User: The target is a BrnT family toxin from Cyanophyceae: MYVYTNNVDVVWDPEKARLNLKKHGVRFSDAETVLFDPNALTREDMDSEGEQRFVTVGMDAGDHILVVVYTYRGEYIRLISARSATKREISSRRLSKRRTGSTGML

The starting antibody Fv is: VH: EVQLVESGGGLVQPGGSLRLSCAASGFTFDEYNMNWVRQAPGKGLEWVSWIDDDGLVIYYADSVKGRFTISRDNAKNSLSLQMNSLRDEDTAVYYCAREKDPKVNLGLAVWGQGTTVTVSS VL: DIQMTQSPSSVSASVGDRVTITCRASQGIDDDLAWYQQKPGKAPKFLIYAADTLESGVPSRFSGSGSGTDFTLTISSLQPEDFATYYCLQPFSDVPTFGGGTKVEIK

Modelled complex:
């Protein structure tokens, strides 16, 4: 069952975005577009402090495959980091893609 | 000189816990993904866990999932493996390993000398 | 998971012999295959990556080939220091896996 949630705003800390761009060459403004990729694959993780995190591998508006790490703060998505996917992450996405279509909705 | 040095191995009873550490030097640690690999006595190599350069994306082998926790402290150039609920089959030499390339996983190019974990009653 | 089947499990050969070791993946992994040499009591040594590219400092008697599912490591003229166990690794997927190893013994 699909649930539309077009109300979700994406936010981030500007200093984290600056550091992310310096380290990874990826703008958070491009990274948030991955959340609109209907073919993205998402998993839920826990950080070391027990807070849930989400990891999405998908395509941004510029056709780059990114790994985007984020969390929910109430109704907002807060971006934590974004980087280009590694070769193994691209390969693993290809292997699992048949069963996970249309999971890019938030 | 690129170096990885593991520590924290020892003898522990089944059900016990142990924390391994890996000290890295001679390269920019926060640019590389890191791995743990183990080898039981007389057996082959078994990949255990992987952590990305930021310490945010993590994978585990099924055999350790839920019991082991990989982490890194990029400020201290250290990698850690917290091992809980240890079993006899976890007895092995544990290696810390750095990937050949920070962006393309071509395999594990740099290895420590390993630290021995023995799980025995 | 992608299973890596290595053969033979052991081989005895004389100095100067050509030795061939095979590794088969349970599904296609392109050329994403690495080879390692391990001597007793030591960490593995990285030999070959991307199926056929020698790591710096590896003697030219070692070569790798293959793509897809079938891969080989060849030692063209076995030397006494090549006594070791050899492993393949697929770093293609999120769960990398090693082959079972091949022990090379010098007669």

Where do they meet?

Advisor: The site is rich in basic residues. The VH CDR2 loop faces target Lys23, His24, Arg43 and Arg83, along with hydrophobic Val55 and Val69. VH CDR3 and the VL loops meet the helix bearing target Lys87 and Arg88. All structures and binding outcomes here are predictions, not measurements. Numbering is sequential along each chain; antibody residues are marked VH or VL, and unmarked ones are the target's.

User: What does VL aspartate 94 to serine do?

Advisor: It is predicted to be neutral, so the starting design remains the parent. Serine keeps both hydrogen bonds to Ser92 and rests against Arg88 instead of Ser92, suggesting that the charge is dispensable.

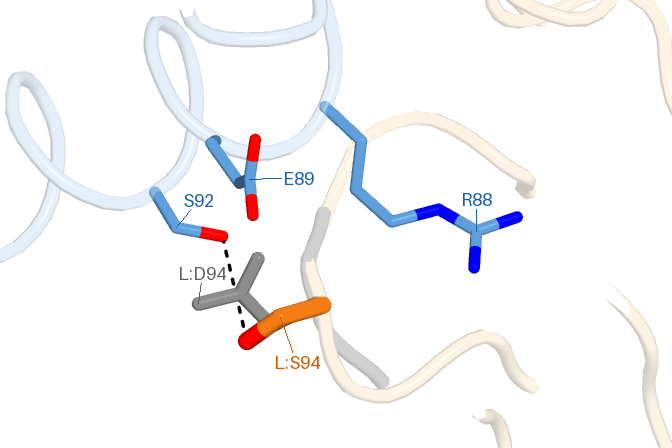
VL aspartate 94 to serine, with the old side chain gray, the new one orange, and target Arg88, Glu89 and Ser92 blue. These views use one predicted model apiece and draw its polar contacts as dashes; the text follows the consensus of the predictions, so the two can differ.

User: And VH valine 57 to glutamate?

Advisor: This mutant is a poorer predicted binder and is dropped. Valine lies against Val55, whereas the mutant cannot be placed reliably. A carboxylate is probably costly to bury at this hydrophobic contact.

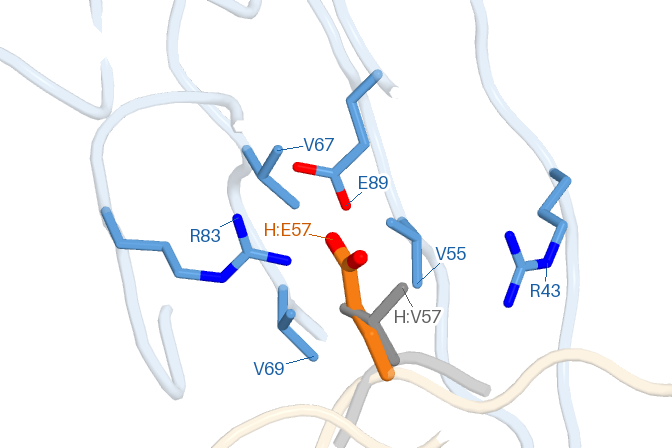
VH valine 57 to glutamate, overlaid on the parent's pose near Arg43, Val55 and Val67.

User: What about VH isoleucine 58 to aspartate?

Advisor: Predicted affinity is about the same, and the parent stays. Aspartate keeps the backbone hydrogen bond to Arg43 and adds a salt bridge to it, but sits near the like-charged Asp45. Elsewhere, contacts form with Glu89 while bonds to Arg88 and Arg94 disappear, so gains and losses may cancel.

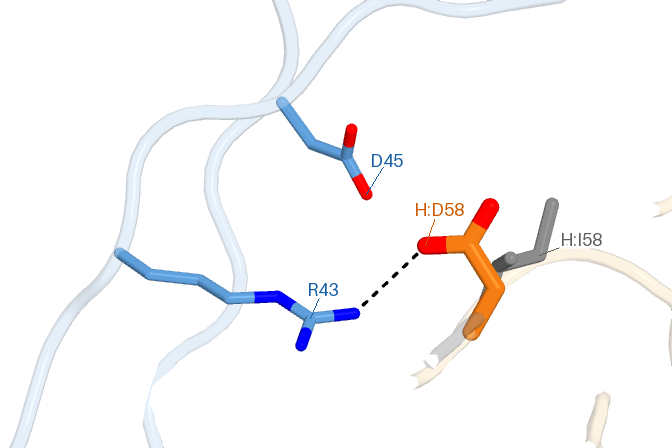
VH isoleucine 58 to aspartate, beside Arg43 and Asp45.

User: How does VL aspartate 30 to glutamate fare?

Advisor: The replacement is predicted to be neutral and is not kept. The longer acid forms a salt bridge with Lys87 as well as Arg94, but VL Asp32 already pairs with Lys87, perhaps leaving little to gain.

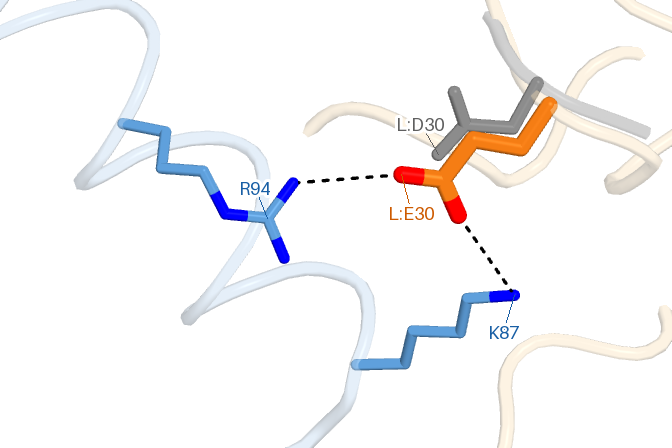
VL aspartate 30 to glutamate, with Lys87 and Arg94.

User: And VL serine 93 to valine?

Advisor: It is a comparable predicted binder, leaving the parent in place. The backbone hydrogen bond to Arg88 gives way to a glancing contact with Ser91, and other VL contacts with Ser92, Arg94 and Leu95 are lost. The contacts do not explain why this is tolerated.

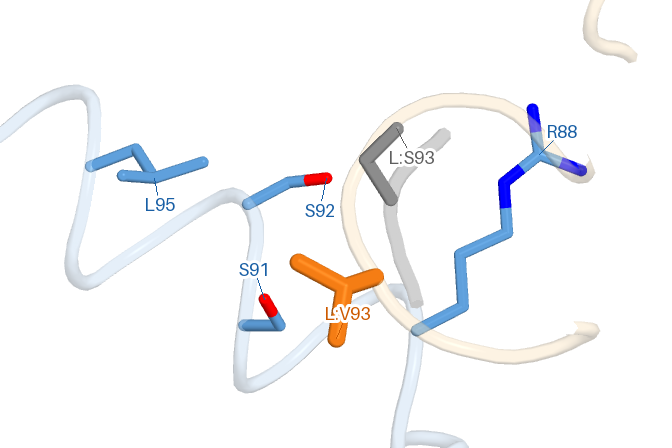
VL serine 93 to valine, near Arg88, Ser91, Ser92 and Leu95.

User: What happens with VH asparagine 105 to aspartate?

Advisor: Predicted affinity is higher, and this mutant becomes the parent. Asparagine simply rests against Arg88; aspartate also hydrogen-bonds to Thr86 and the backbone of Lys87 and Arg88. VL Pro91 gains a backbone hydrogen bond to Arg88 too. The carboxylate probably caps the start of the helix, where free backbone NH groups favor a negative charge.

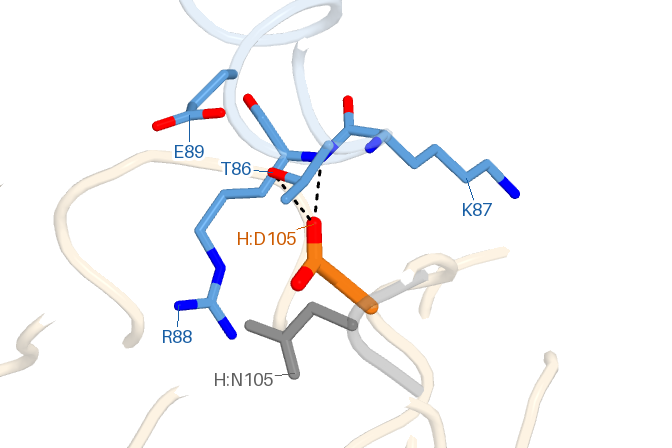
VH asparagine 105 to aspartate, with Thr86, Lys87 and Arg88.

User: What about VH leucine 56 to isoleucine?

Advisor: It is predicted to be deleterious, so leucine stays. Both side chains contact Val69, so the contacts alone give no reason. Branching nearer the backbone may fit less well.

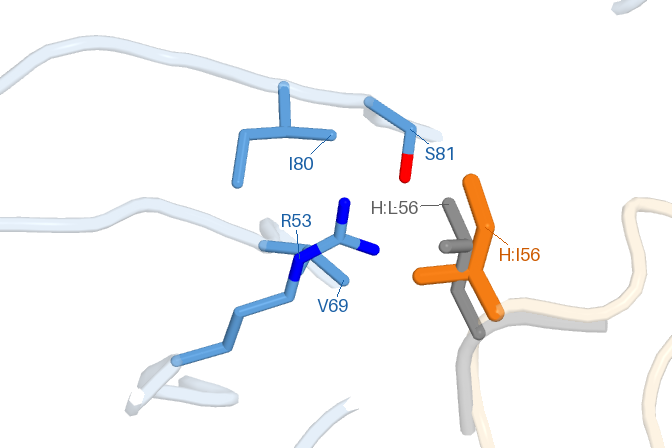
VH leucine 56 to isoleucine, near Val69 and Ile80.

User: And VH aspartate 54 to glutamine together with VH leucine 56 to glutamine?

Advisor: Predicted affinity is much lower, and both are discarded. In the parent, the aspartate forms a salt bridge with Lys23 and a hydrogen bond with His24, while the leucine meets Val69. The mutant has no dependable modelled placement. Losing either charge or hydrophobic packing could be responsible.

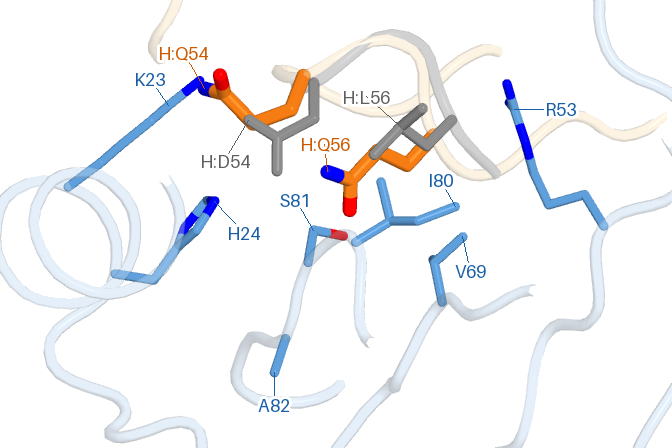
VH aspartate 54 and leucine 56, each to glutamine, overlaid on the parent's pose near Lys23, His24 and Val69.

User: What does VH aspartate 52 to tyrosine do?

Advisor: It gives a far poorer predicted binder, so the parent stands. Aspartate lies against Arg83 and pairs with its charge; with tyrosine, the binding arrangement is uncertain. A bulky, uncharged ring cannot supply that salt bridge and may crowd the site.

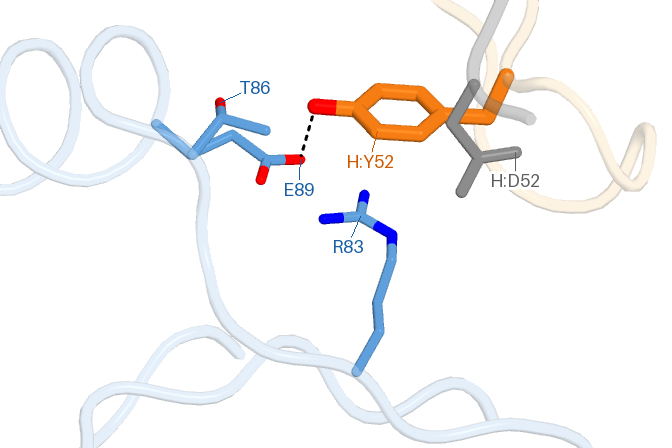
VH aspartate 52 to tyrosine, with Arg83, Thr86 and Glu89.

User: How about VH isoleucine 58 to threonine?

Advisor: This is predicted to be neutral and is not carried forward. The bond to Arg43 persists, presumably because it uses the antibody's backbone. VH Tyr59 gains contacts with Glu89, while two VL backbone bonds to Arg88 are lost.

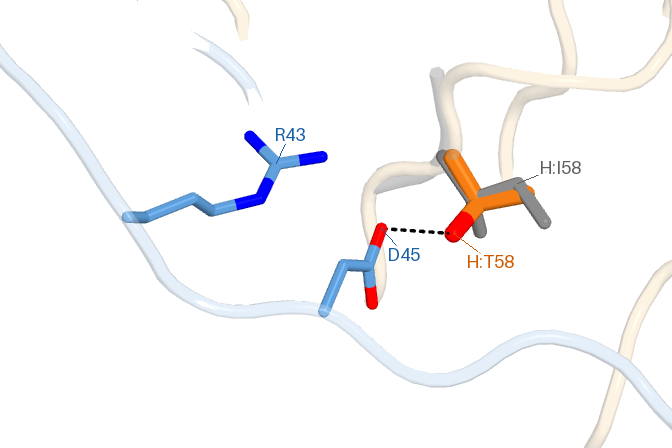
VH isoleucine 58 to threonine, beside Arg43 and Asp45.

User: And VH aspartate 53 to glutamate?

Advisor: Predicted affinity is essentially unchanged, as is the parent. Here aspartate only grazes Lys23, His24 and Arg83, whereas glutamate settles against His24. VH Trp50 gains contact with Arg88, but two VL backbone bonds to Arg88 go and VL Asp94 nears the like-charged Glu89, possibly offsetting the gains.

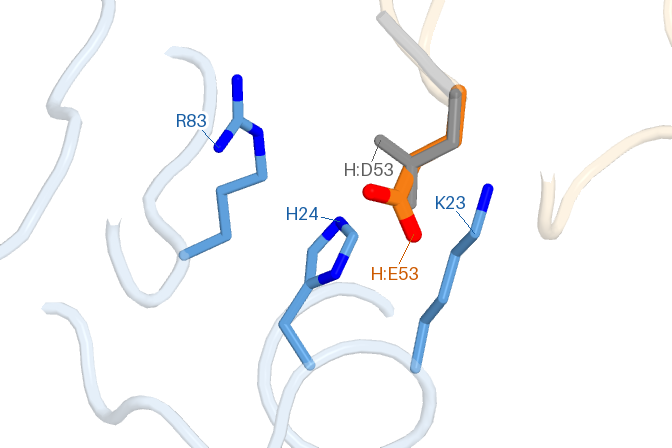
VH aspartate 53 to glutamate, with Lys23, His24 and Arg83.

User: What about VH glutamate 99 to tyrosine with VL aspartate 30 to asparagine?

Advisor: The pair is predicted to be strongly deleterious and is dropped. No trustworthy complex emerges. The parent's glutamate forms a salt bridge with Arg88, while its aspartate hardly reaches Arg94. That makes the VH replacement the likelier cause, though neither is isolated.

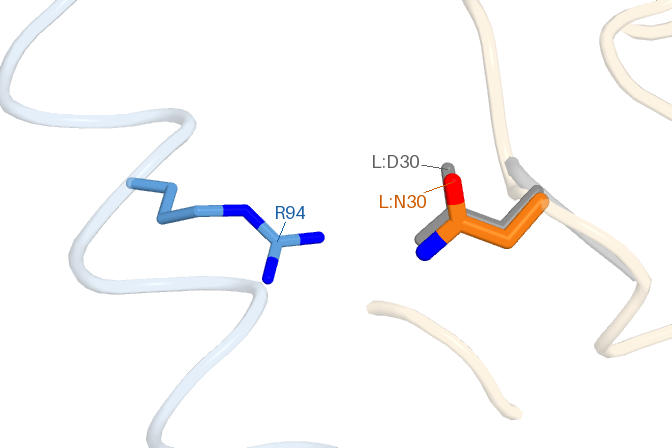
VL aspartate 30 to asparagine, overlaid on the parent's pose near Arg94.

User: And VH aspartate 105 to leucine?

Advisor: Predicted affinity is far lower, so aspartate remains. The mutant has no convincing docked position. Leucine's side chain cannot hydrogen-bond to Thr86 or the backbone of Lys87 and Arg88, consistent with a need for a polar helix cap.

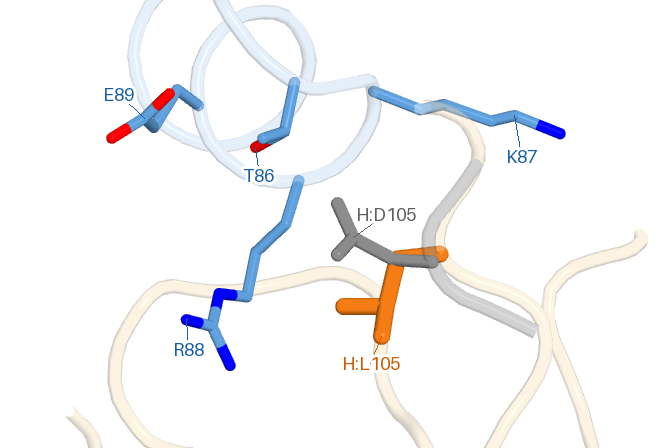
VH aspartate 105 to leucine, with Thr86, Lys87 and Arg88.

User: How does VH leucine 56 to valine fare?

Advisor: It is a much poorer predicted binder and is set aside, although contact with Val69 survives. Valine branches near the backbone like isoleucine and is also shorter, so both shape and reach may matter.

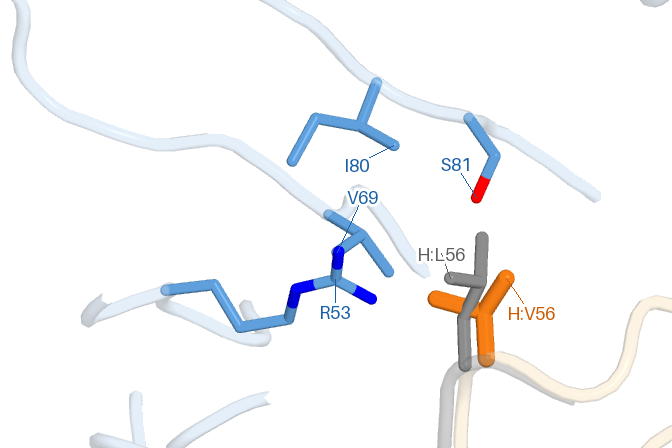
VH leucine 56 to valine, near Val69 and Ile80.

User: What about VL proline 91 to tyrosine with VL serine 93 to valine?

Advisor: Together they are predicted to be beneficial, and both enter the parent. Each position loses a backbone hydrogen bond to Arg88. Tyrosine only brushes that residue, and valine skims it along with Ser91, Ser92 and Leu95. VL Phe92 gains a backbone bond to Ser91, while VH Asp105 loses its bond to Thr86. These contacts do not readily explain the gain. Valine alone is neutral in the starting design, which hints at the tyrosine or the combination.

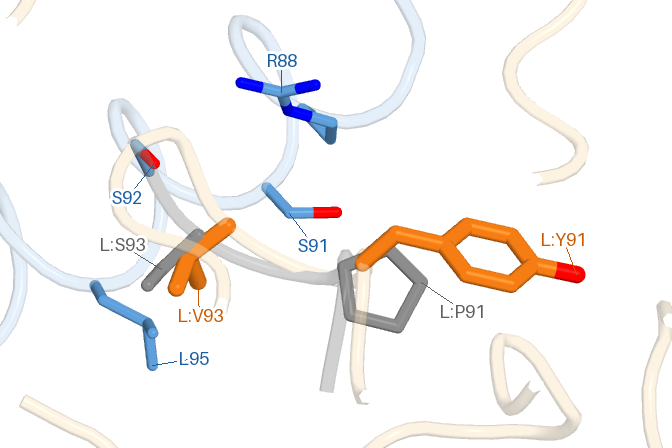
VL proline 91 to tyrosine and serine 93 to valine, near Arg88, Ser91, Ser92 and Leu95.

User: And VH aspartate 53 to serine?

Advisor: This mutant is a better predicted binder and becomes the parent. Aspartate's salt bridge to Lys23 in the preceding parent gives way to a backbone hydrogen bond, and VH Asp54 gains packing against His24. A small, neutral residue between two aspartates may ease repulsion within the loop.

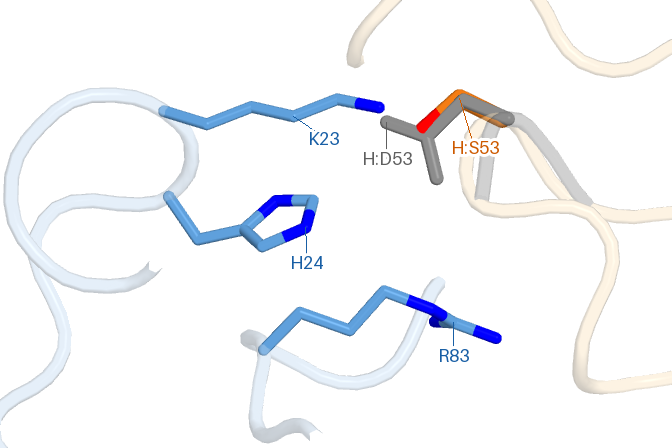
VH aspartate 53 to serine, with Lys23, His24 and Arg83.

User: Which design ranks highest overall?

Advisor: The one carrying VH Ser53, VH Asp105, VL Tyr91 and VL Val93, a far better predicted binder than the start, with a confidently modelled interface: VH: EVQLVESGGGLVQPGGSLRLSCAASGFTFDEYNMNWVRQAPGKGLEWVSWIDSDGLVIYYADSVKGRFTISRDNAKNSLSLQMNSLRDEDTAVYYCAREKDPKVDLGLAVWGQGTTVTVSS VL: DIQMTQSPSSVSASVGDRVTITCRASQGIDDDLAWYQQKPGKAPKFLIYAADTLESGVPSRFSGSGSGTDFTLTISSLQPEDFATYYCLQYFVDVPTFGGGTKVEIK

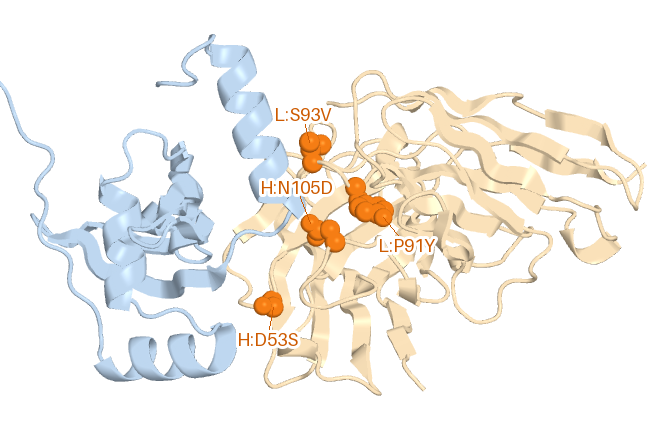
The whole final complex, with the target pale blue, the antibody pale orange, and side chains that differ from the start as orange spheres.

User: What does this target want from a binder?

Advisor: The predictions favor precisely placed acids: VH Asp52 at Arg83, VH Asp105 at the backbone of Lys87 and Arg88, and probably VH Asp54 at Lys23 and VH Glu99 at Arg88, though those two are replaced only in double mutants. They also favor hydrophobic VH Leu56 against Val69 and VH Val57 against Val55, a small neutral serine at VH 53, and VL Tyr91 paired with VL Val93. VH 58 and VL 94, which bond through their backbones, are more tolerant.

They disfavor bulky, uncharged replacements for the central acids, isoleucine or valine at VH 56, and glutamate at VH 57. Even on this basic surface, an extra salt bridge does not by itself raise predicted affinity.